# Mutating a minibinder against a discoidin domain-containing protein

Our target is a discoidin domain-containing protein from a Chitinophagaceae bacterium.

Target sequence: MSKSSQFLGFSGDDLEATIDLGKILTLNNISLHVFEQTASWIYRPGFASFYTSENGKDFQLLGNVINNESGRHLLYKIEKQANTRYIKIIAKNAGTIADGNPGAGNKAWLFVDEIEVN

Starting minibinder: QTERVVTLTLTARNDDDDDDSVTVRARFPDDDDADGEYRFEGPSPHRGGSGRFFIFIEVRRGNIRIRFEAADDQ

Co-folded model of the target and the binder:
């Protein structure tokens, strides 16, 4: 039941999401949900990086996530406890589609639909 | 001190330093038991992109869920 109207798309561009939580909170995990449908040139990000910051300027890497699972709905999740006010998520676009794959030579789409901070 | 403001900035990063971004501010009561949902409709962060998007920011017991939907088939 996944529809393209339920996703934000980035053609050839990386996603950077910065979230000011409004106050310092204790987090247990951060996740980004993405979509892959290679027949439509929609590719999972190569990785997602998760950062935290107390001041919105100096960000510390919390972790990098790679997802090699099969399927169209993919979760990039970091499970680490942090006390923070600011979060940054970077999802690295697949870029130019490699030979032998649908859409080779064209820019990949990066489709995202959900971010959770728990 | 009676409001908690959740601010989301979405940036489409490209290799020529001319990033496109959108910023959404969602105001909620600053109350440990308060839950809420904020709905934003606006242009895609990618400048050359078509149409508009909905962004939903939900706060529940301090947890945050952000959802995206395309709005241009209205």
């Amino acid at each position: 039941m996944s529809k393209s109207s339920q996703f934000l798309g980035f053609s050839g561009d990386d996603l950077e999401a910065t979230i000011d939580l409004g106050k310092i909170l204790t987090l247990n995990n951060i996740s980004l949900h993405v979509f892959e449908q290679t027949a439509s040139w929609i590719y999972r990000p190569g990785f997602a990086s998760f950062y935290t910051s107390e001041n919105g300027k100096d960000f510390q890497l919390l972790g990098n996530v790679i997802n090699n699972e099969s399927g169209r709905h993919l979760l990039y999740k970091i499970e680490k406890q942090a006390n923070t006010r600011y979060i940054k998520i970077i999802a690295k676009n697949a870029g130019t589609i490699a030979d032998g794959n649908p859409g080779a030579g064209n820019k990949a789409w990066l489709f995202v639909d959900e971010i959770e901070v728990n | 001190q009676t409001e908690r403001v959740v601010t989301l900035t979405l940036t489409a990063r490209n290799d020529d330093d001319d990033d496109d971004s959108v910023t959404v501010r969602a105001r909620f009561p600053d109350d440990d038991d308060a839950d809420g949902e904020y709905r934003f409709e606006g242009p895609s962060p990618h400048r050359g992109g078509s149409g508009r998007f909905f962004i939903f920011i939900e706060v529940r017991r301090g947890n945050i869920r952000i959802r995206f939907e395309a709005a241009d088939d209205q």

Every structure and outcome we discuss comes from computer prediction, and none is measured.

## Round 1: T7->H and T9->G

Swapped into the starting design, T7->H and T9->G impair predicted binding, so we leave them behind. Both sit in the binder's first strand and keep their backbone hydrogen bonds to target D20 and T18, with the histidine also leaning against D20. The contacts don't explain the loss, though glycine's flexibility may destabilize the strand.

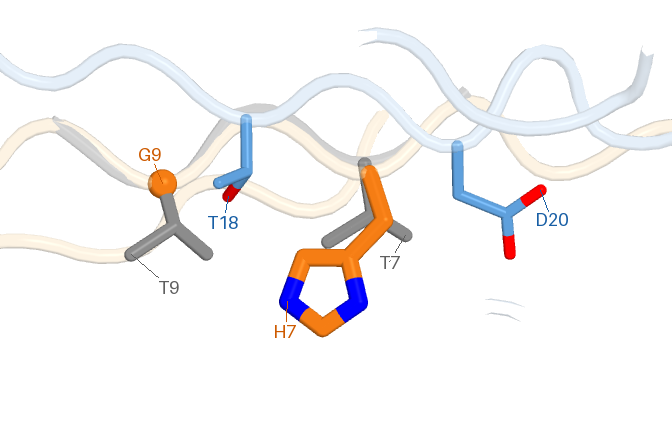
T7->H and T9->G beside target T18 and D20, with old side chains gray, new ones orange and target residues blue. Dashes in these pictures mark polar contacts in a single prediction; the discussion ignores those that don't recur across predictions.

## Round 2: A12->F and R13->T

A12->F and R13->T likely make the binder neither tighter nor looser, and the working design stays as it is. Further along the first strand, phenylalanine keeps alanine's contacts with target F10 and D13 and reaches L15 too. Threonine holds the backbone bond to target D14 but gives up arginine's salt bridge to E16. Perhaps a hydrophobic gain offsets an electrostatic loss.

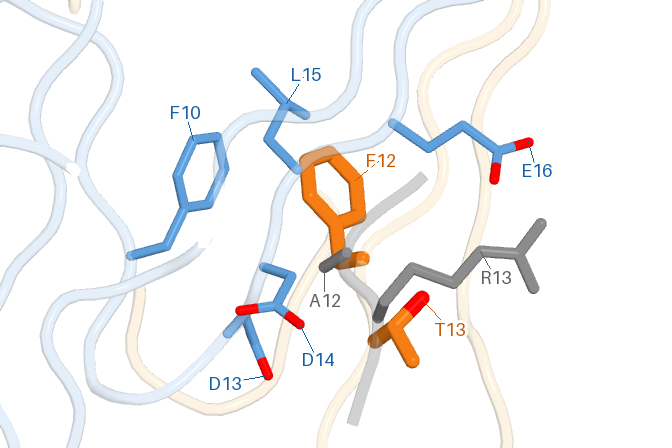
A12->F and R13->T among target F10, D13, D14, L15 and E16.

## Round 3: L8->K and A12->E

Predicted affinity following L8->K and A12->E turns out far lower, and we discard the pair. The variant cannot be placed reliably, so we have only the old contacts to go on. Binder L8 lies near target I19, and binder A12 rests against target F10 and D13. Lysine beside a hydrophobic side chain could be costly, as could glutamate beside an aspartate.

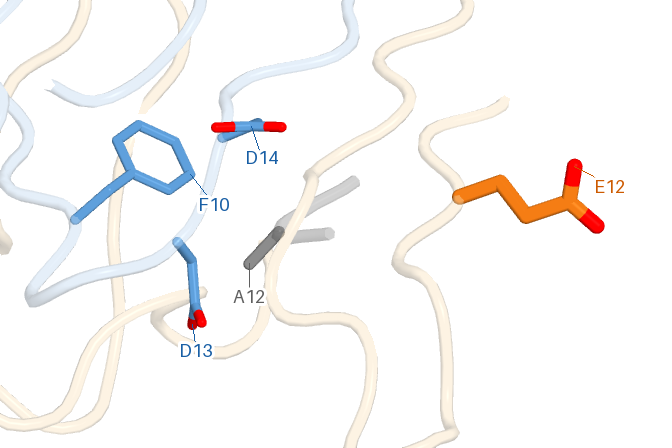
A12->E laid onto the earlier design's pose, near target F10, D13 and D14.

## Round 4: R13->N and G62->L

With R13->N and G62->L, the binder is expected to bind less avidly, so neither stays. Asparagine keeps the backbone bond to target D14, but trades the E16 salt bridge for a hydrogen bond and loses arginine's packing. The loop leucine only grazes target L25 and V117. Losing the charge pair may matter, with nothing here to compensate, but so may replacing a flexible loop glycine.

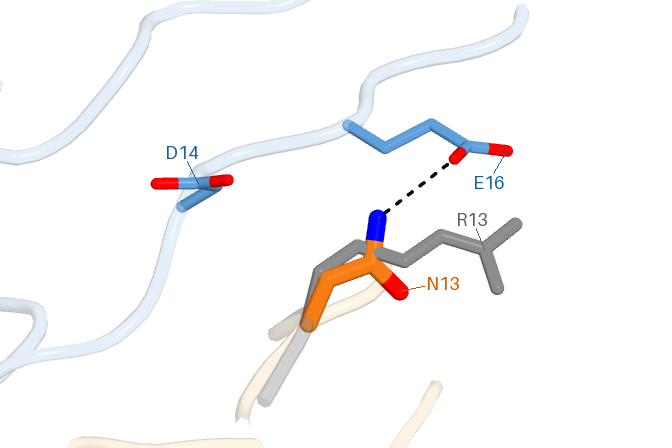
R13->N next to target D14 and E16.

## Round 5: R13->P and A70->G

Put simply, R13->P and A70->G make this binder stick less tightly in the prediction, and we set them aside. Proline has no amide hydrogen to donate, and position 13 loses its backbone bond to target D14 along with the E16 salt bridge. In the binder's fifth strand, glycine keeps the backbone bond to target S5 but loses alanine's packing there. Either loss could contribute.

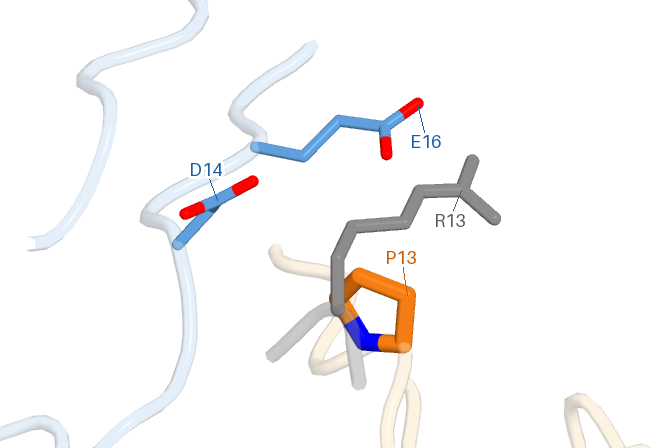
R13->P alongside target D14 and E16.

## Round 6: G49->Q and A70->P

The G49->Q and A70->P variant is predicted to gain affinity, and it becomes our working design. The loop glycine has no steady contact, whereas glutamine lies against target L8 and G9 and hydrogen-bonds to the backbone of F7 and G9. Its amide suits exposed backbone, since it can both donate and accept.

Proline gives up the backbone bond to target S5 but nestles against S5 and Q6. Meanwhile, binder H46 picks up target S11 and W109. The newly engaged loop is a plausible reason for the gain, though we cannot separate the mutations.

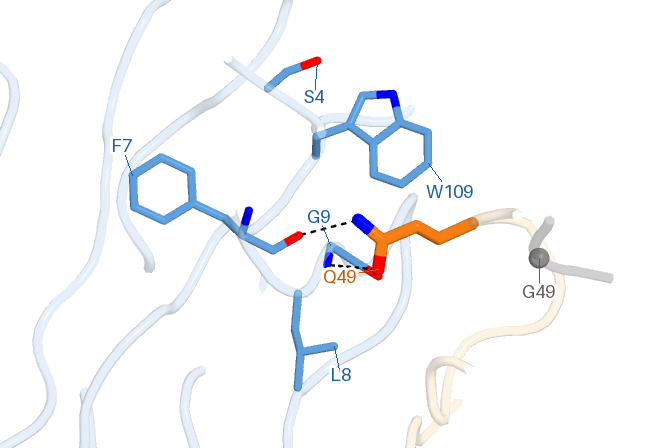
G49->Q with target S4, F7, L8, G9 and W109.

## Round 7: G48->W and I64->V

Swapped into the working design, G48->W and I64->V severely impair predicted binding, and we drop them. No trustworthy complex emerges. Before the change, binder G48 just brushes target W109, while binder I64 pairs with the backbone of target V117. Valine should be able to keep that pairing, so we might suspect the tryptophan of crowding the loop.

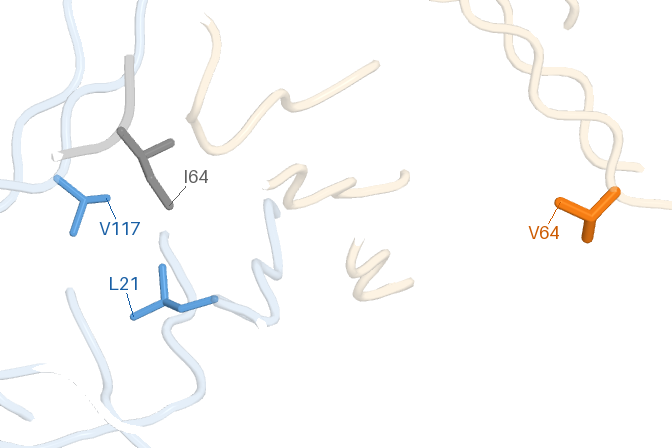
I64->V laid onto the earlier design's pose, near target L21 and V117.

## Round 8: R4->F and V6->I

R4->F and V6->I likely make a tighter binder, and we carry both forward. Near the start of the first strand, arginine hydrogen-bonds to the backbone of target L21, but also brings its positive charge close to target K23. Phenylalanine gives up that bond and removes the like-charge pairing, while still covering G22 and K23. Isoleucine settles against target L21, which the shorter valine hardly reaches. Less repulsion and better hydrophobic packing could both help.

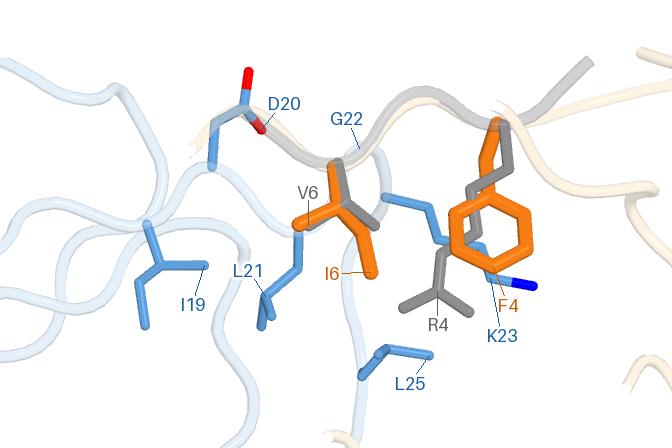
R4->F and V6->I along target I19, D20, L21, G22, K23 and L25.

## Round 9: T7->L and N14->M

Computed affinity following T7->L and N14->M turns out about the same, so we keep the working design. Leucine preserves the backbone bond to target D20, and the loop methionine, like the asparagine it replaces, scarcely meets target D13. Position 7 seems to contribute mainly through its backbone.

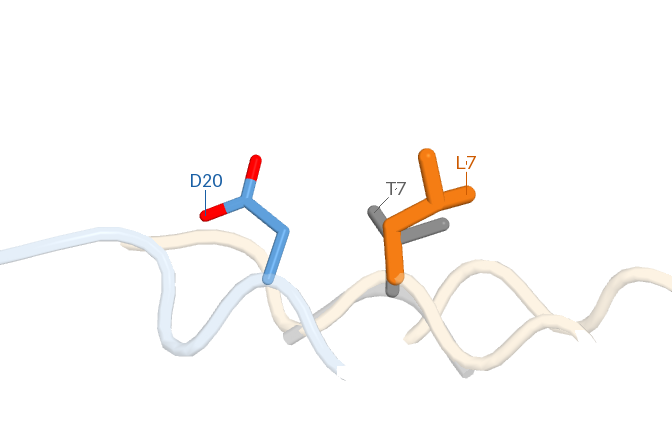
T7->L opposite target D20.

## Round 10: V5->T and L8->V

With V5->T and L8->V, the binder is expected to bind much as before, and the pair is not adopted. Position 5 retains its backbone bond to target G22, and position 8 still rests on target I19. Both replacements are beta-branched, which suits a strand, and valine keeps position 8 hydrophobic, unlike the lysine in round 3.

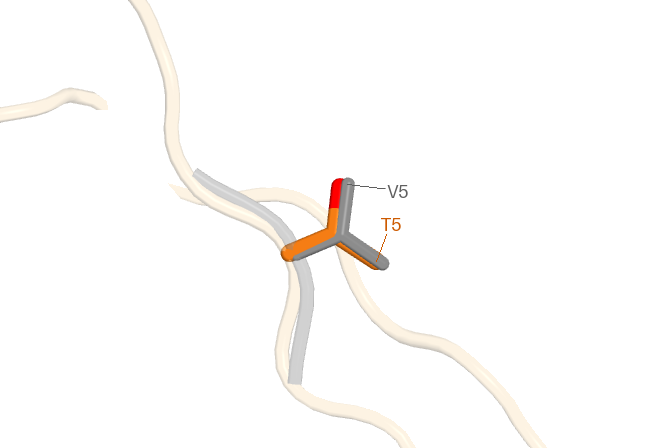
V5->T, with no target residue near enough to be drawn.

## Round 11: T9->H and S44->W

Put simply, T9->H and S44->W loosen the binder's modelled grip, so we move on without them. Histidine keeps the backbone bond to target T18. Where the loop serine makes only glancing contact, tryptophan presses against target L8 and F10 and hydrogen-bonds to the backbone of G9.

But look at its neighbors: binder P45 loses target L8 and F10, and binder H46 loses G9. The big ring may merely displace useful contacts. Alternatively, as in round 1, the strand may miss its threonine.

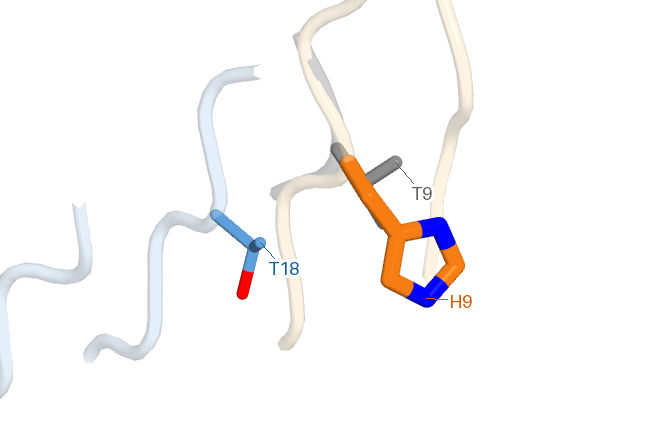
T9->H opposite target T18.

## Round 12: F4->W and R65->D

The F4->W and R65->D variant is predicted to keep roughly the same affinity, and the working design stands. Tryptophan touches target K23 and L25 and hydrogen-bonds to the backbone of L21, although binder V5 loses its bond to target G22. In the fifth strand, aspartate replaces a salt bridge to target E114 with negative charge near E114 and E116. Either the tryptophan compensates, or that bridge matters little.

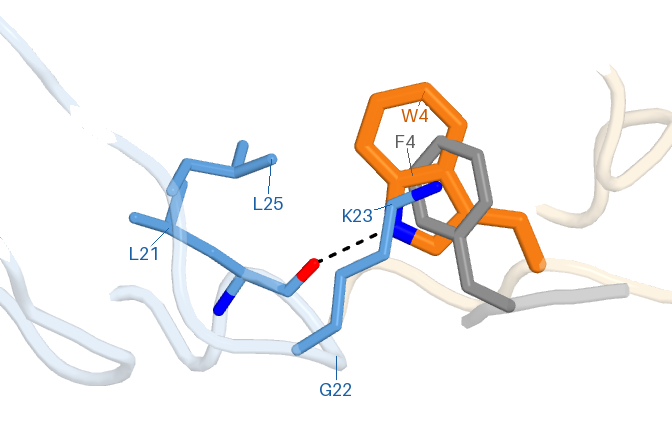
F4->W among target L21, G22, K23 and L25.

## Round 13: V5->Y and N63->R

Swapped into the working design, V5->Y and N63->R weaken predicted binding, and we keep neither. Tyrosine retains the backbone bond to target G22. In the fifth strand, arginine turns asparagine's hydrogen bond with target E116 into a salt bridge and still touches N118. Elsewhere, binder R13 loses its packing against target E16, but the contacts offer no clear explanation.

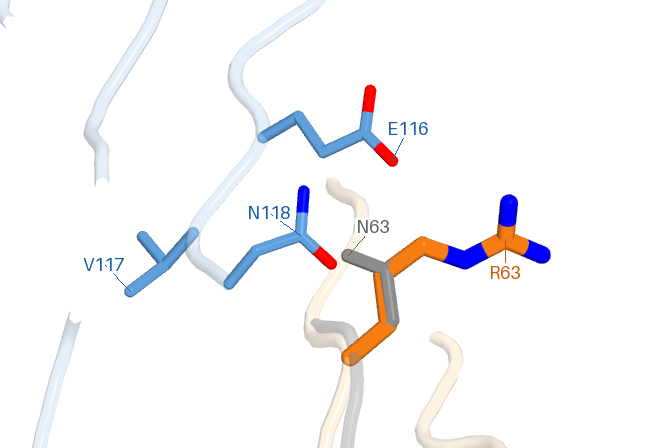
N63->R beside target E116, V117 and N118.

## Round 14: N14->H and F68->N

N14->H and F68->N likely make a much looser binder, and we discard them. The loop histidine gains a hydrogen bond to target D13. In the fifth strand, asparagine keeps the backbone bond to target D113 and adds bonds to the backbone of S5 and F7. What goes is phenylalanine's packing against target L8, V112 and D113, and binder Q49 loses L8 as well. We can infer that small polar groups are a poor substitute for a ring on this hydrophobic patch, though the histidine may share the blame.

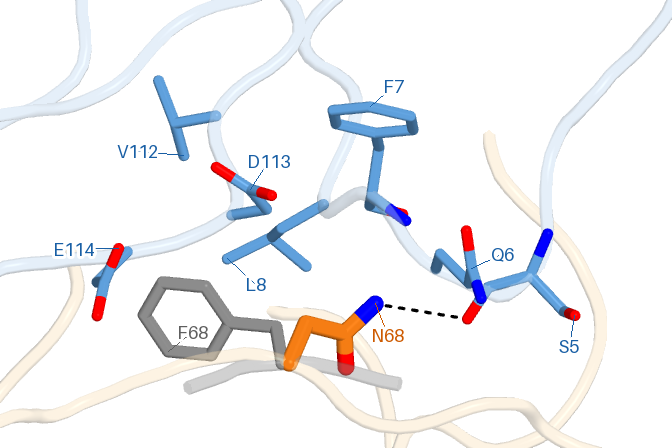
F68->N surrounded by target S5, Q6, F7, L8, V112, D113 and E114.

## Round 15: A12->P and G62->P

Predicted affinity following A12->P and G62->P turns out lower, so the working design is unchanged. Position 12 still meets target F10 and D13, and position 62 still only skims target V117 and N118. Binder R61, however, now sits near the like charge of target K23. That repulsion could contribute, as could proline's rigidity in either the strand or the loop.

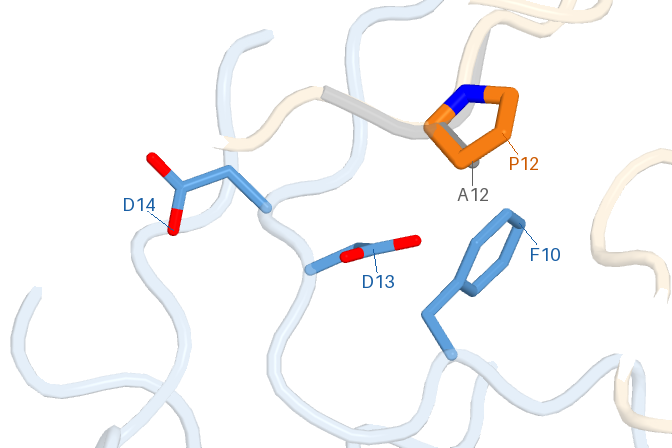
A12->P near target F10, D13 and D14.

## Round 16: L10->N and G48->F

With L10->N and G48->F, the binder is expected to bind far less avidly, and we reject the pair. The prediction finds no dependable binding position. In the working design, binder L10 lies against target A17, a nonpolar contact that asparagine would suit poorly. And as in round 7, a large ring replaces binder G48 near target W109. The repeat suggests that this loop needs a small residue, although neither round isolates it.

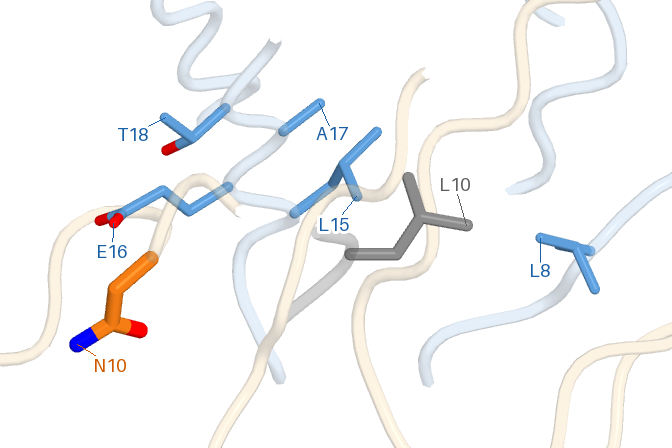
L10->N laid onto the earlier design's pose, near target L8, L15, E16, A17 and T18.

## What this target wants

Our best design comes from round 8, with R4->F, V6->I, G49->Q and A70->P, and is predicted to bind more tightly than the start.

Final sequence: QTEFVITLTLTARNDDDDDDSVTVRARFPDDDDADGEYRFEGPSPHRGQSGRFFIFIEVRRGNIRIRFEPADDQ

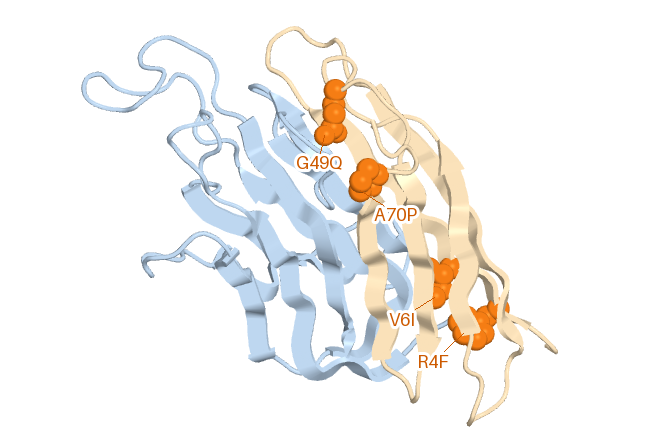
The final complex, with the target pale blue, the binder pale orange and the side chains that differ from the start as orange spheres.

The predictions favor a binder that pairs backbone to backbone along two stretches of the target. Binder residues 5, 7, 9, 11 and 13 follow the target from G22 to D14, while binder residues 64, 66 and 68 follow it from V117 to D113.

Around that framework, they favor an aromatic at binder position 4 beside target K23, and hydrophobic side chains at 6, 8 and 10 against target L21, I19 and A17. Binder F68 covers target L8 and V112, with P70 nearby against Q6. In the loop, binder P45 and H46 lie along the target around F10, and Q49 offers an amide to the backbone of target F7 and G9. Binder R13 seems worth keeping for target E16, while the charge at 65 looks more negotiable.

The predictions discourage bulk at binder position 48, charge at 8 or 12, small polar residues at 10 or 68, proline at 12 or 13, and replacing T9 or G62. Since every mutation arrives with a partner, each of these preferences remains an inference.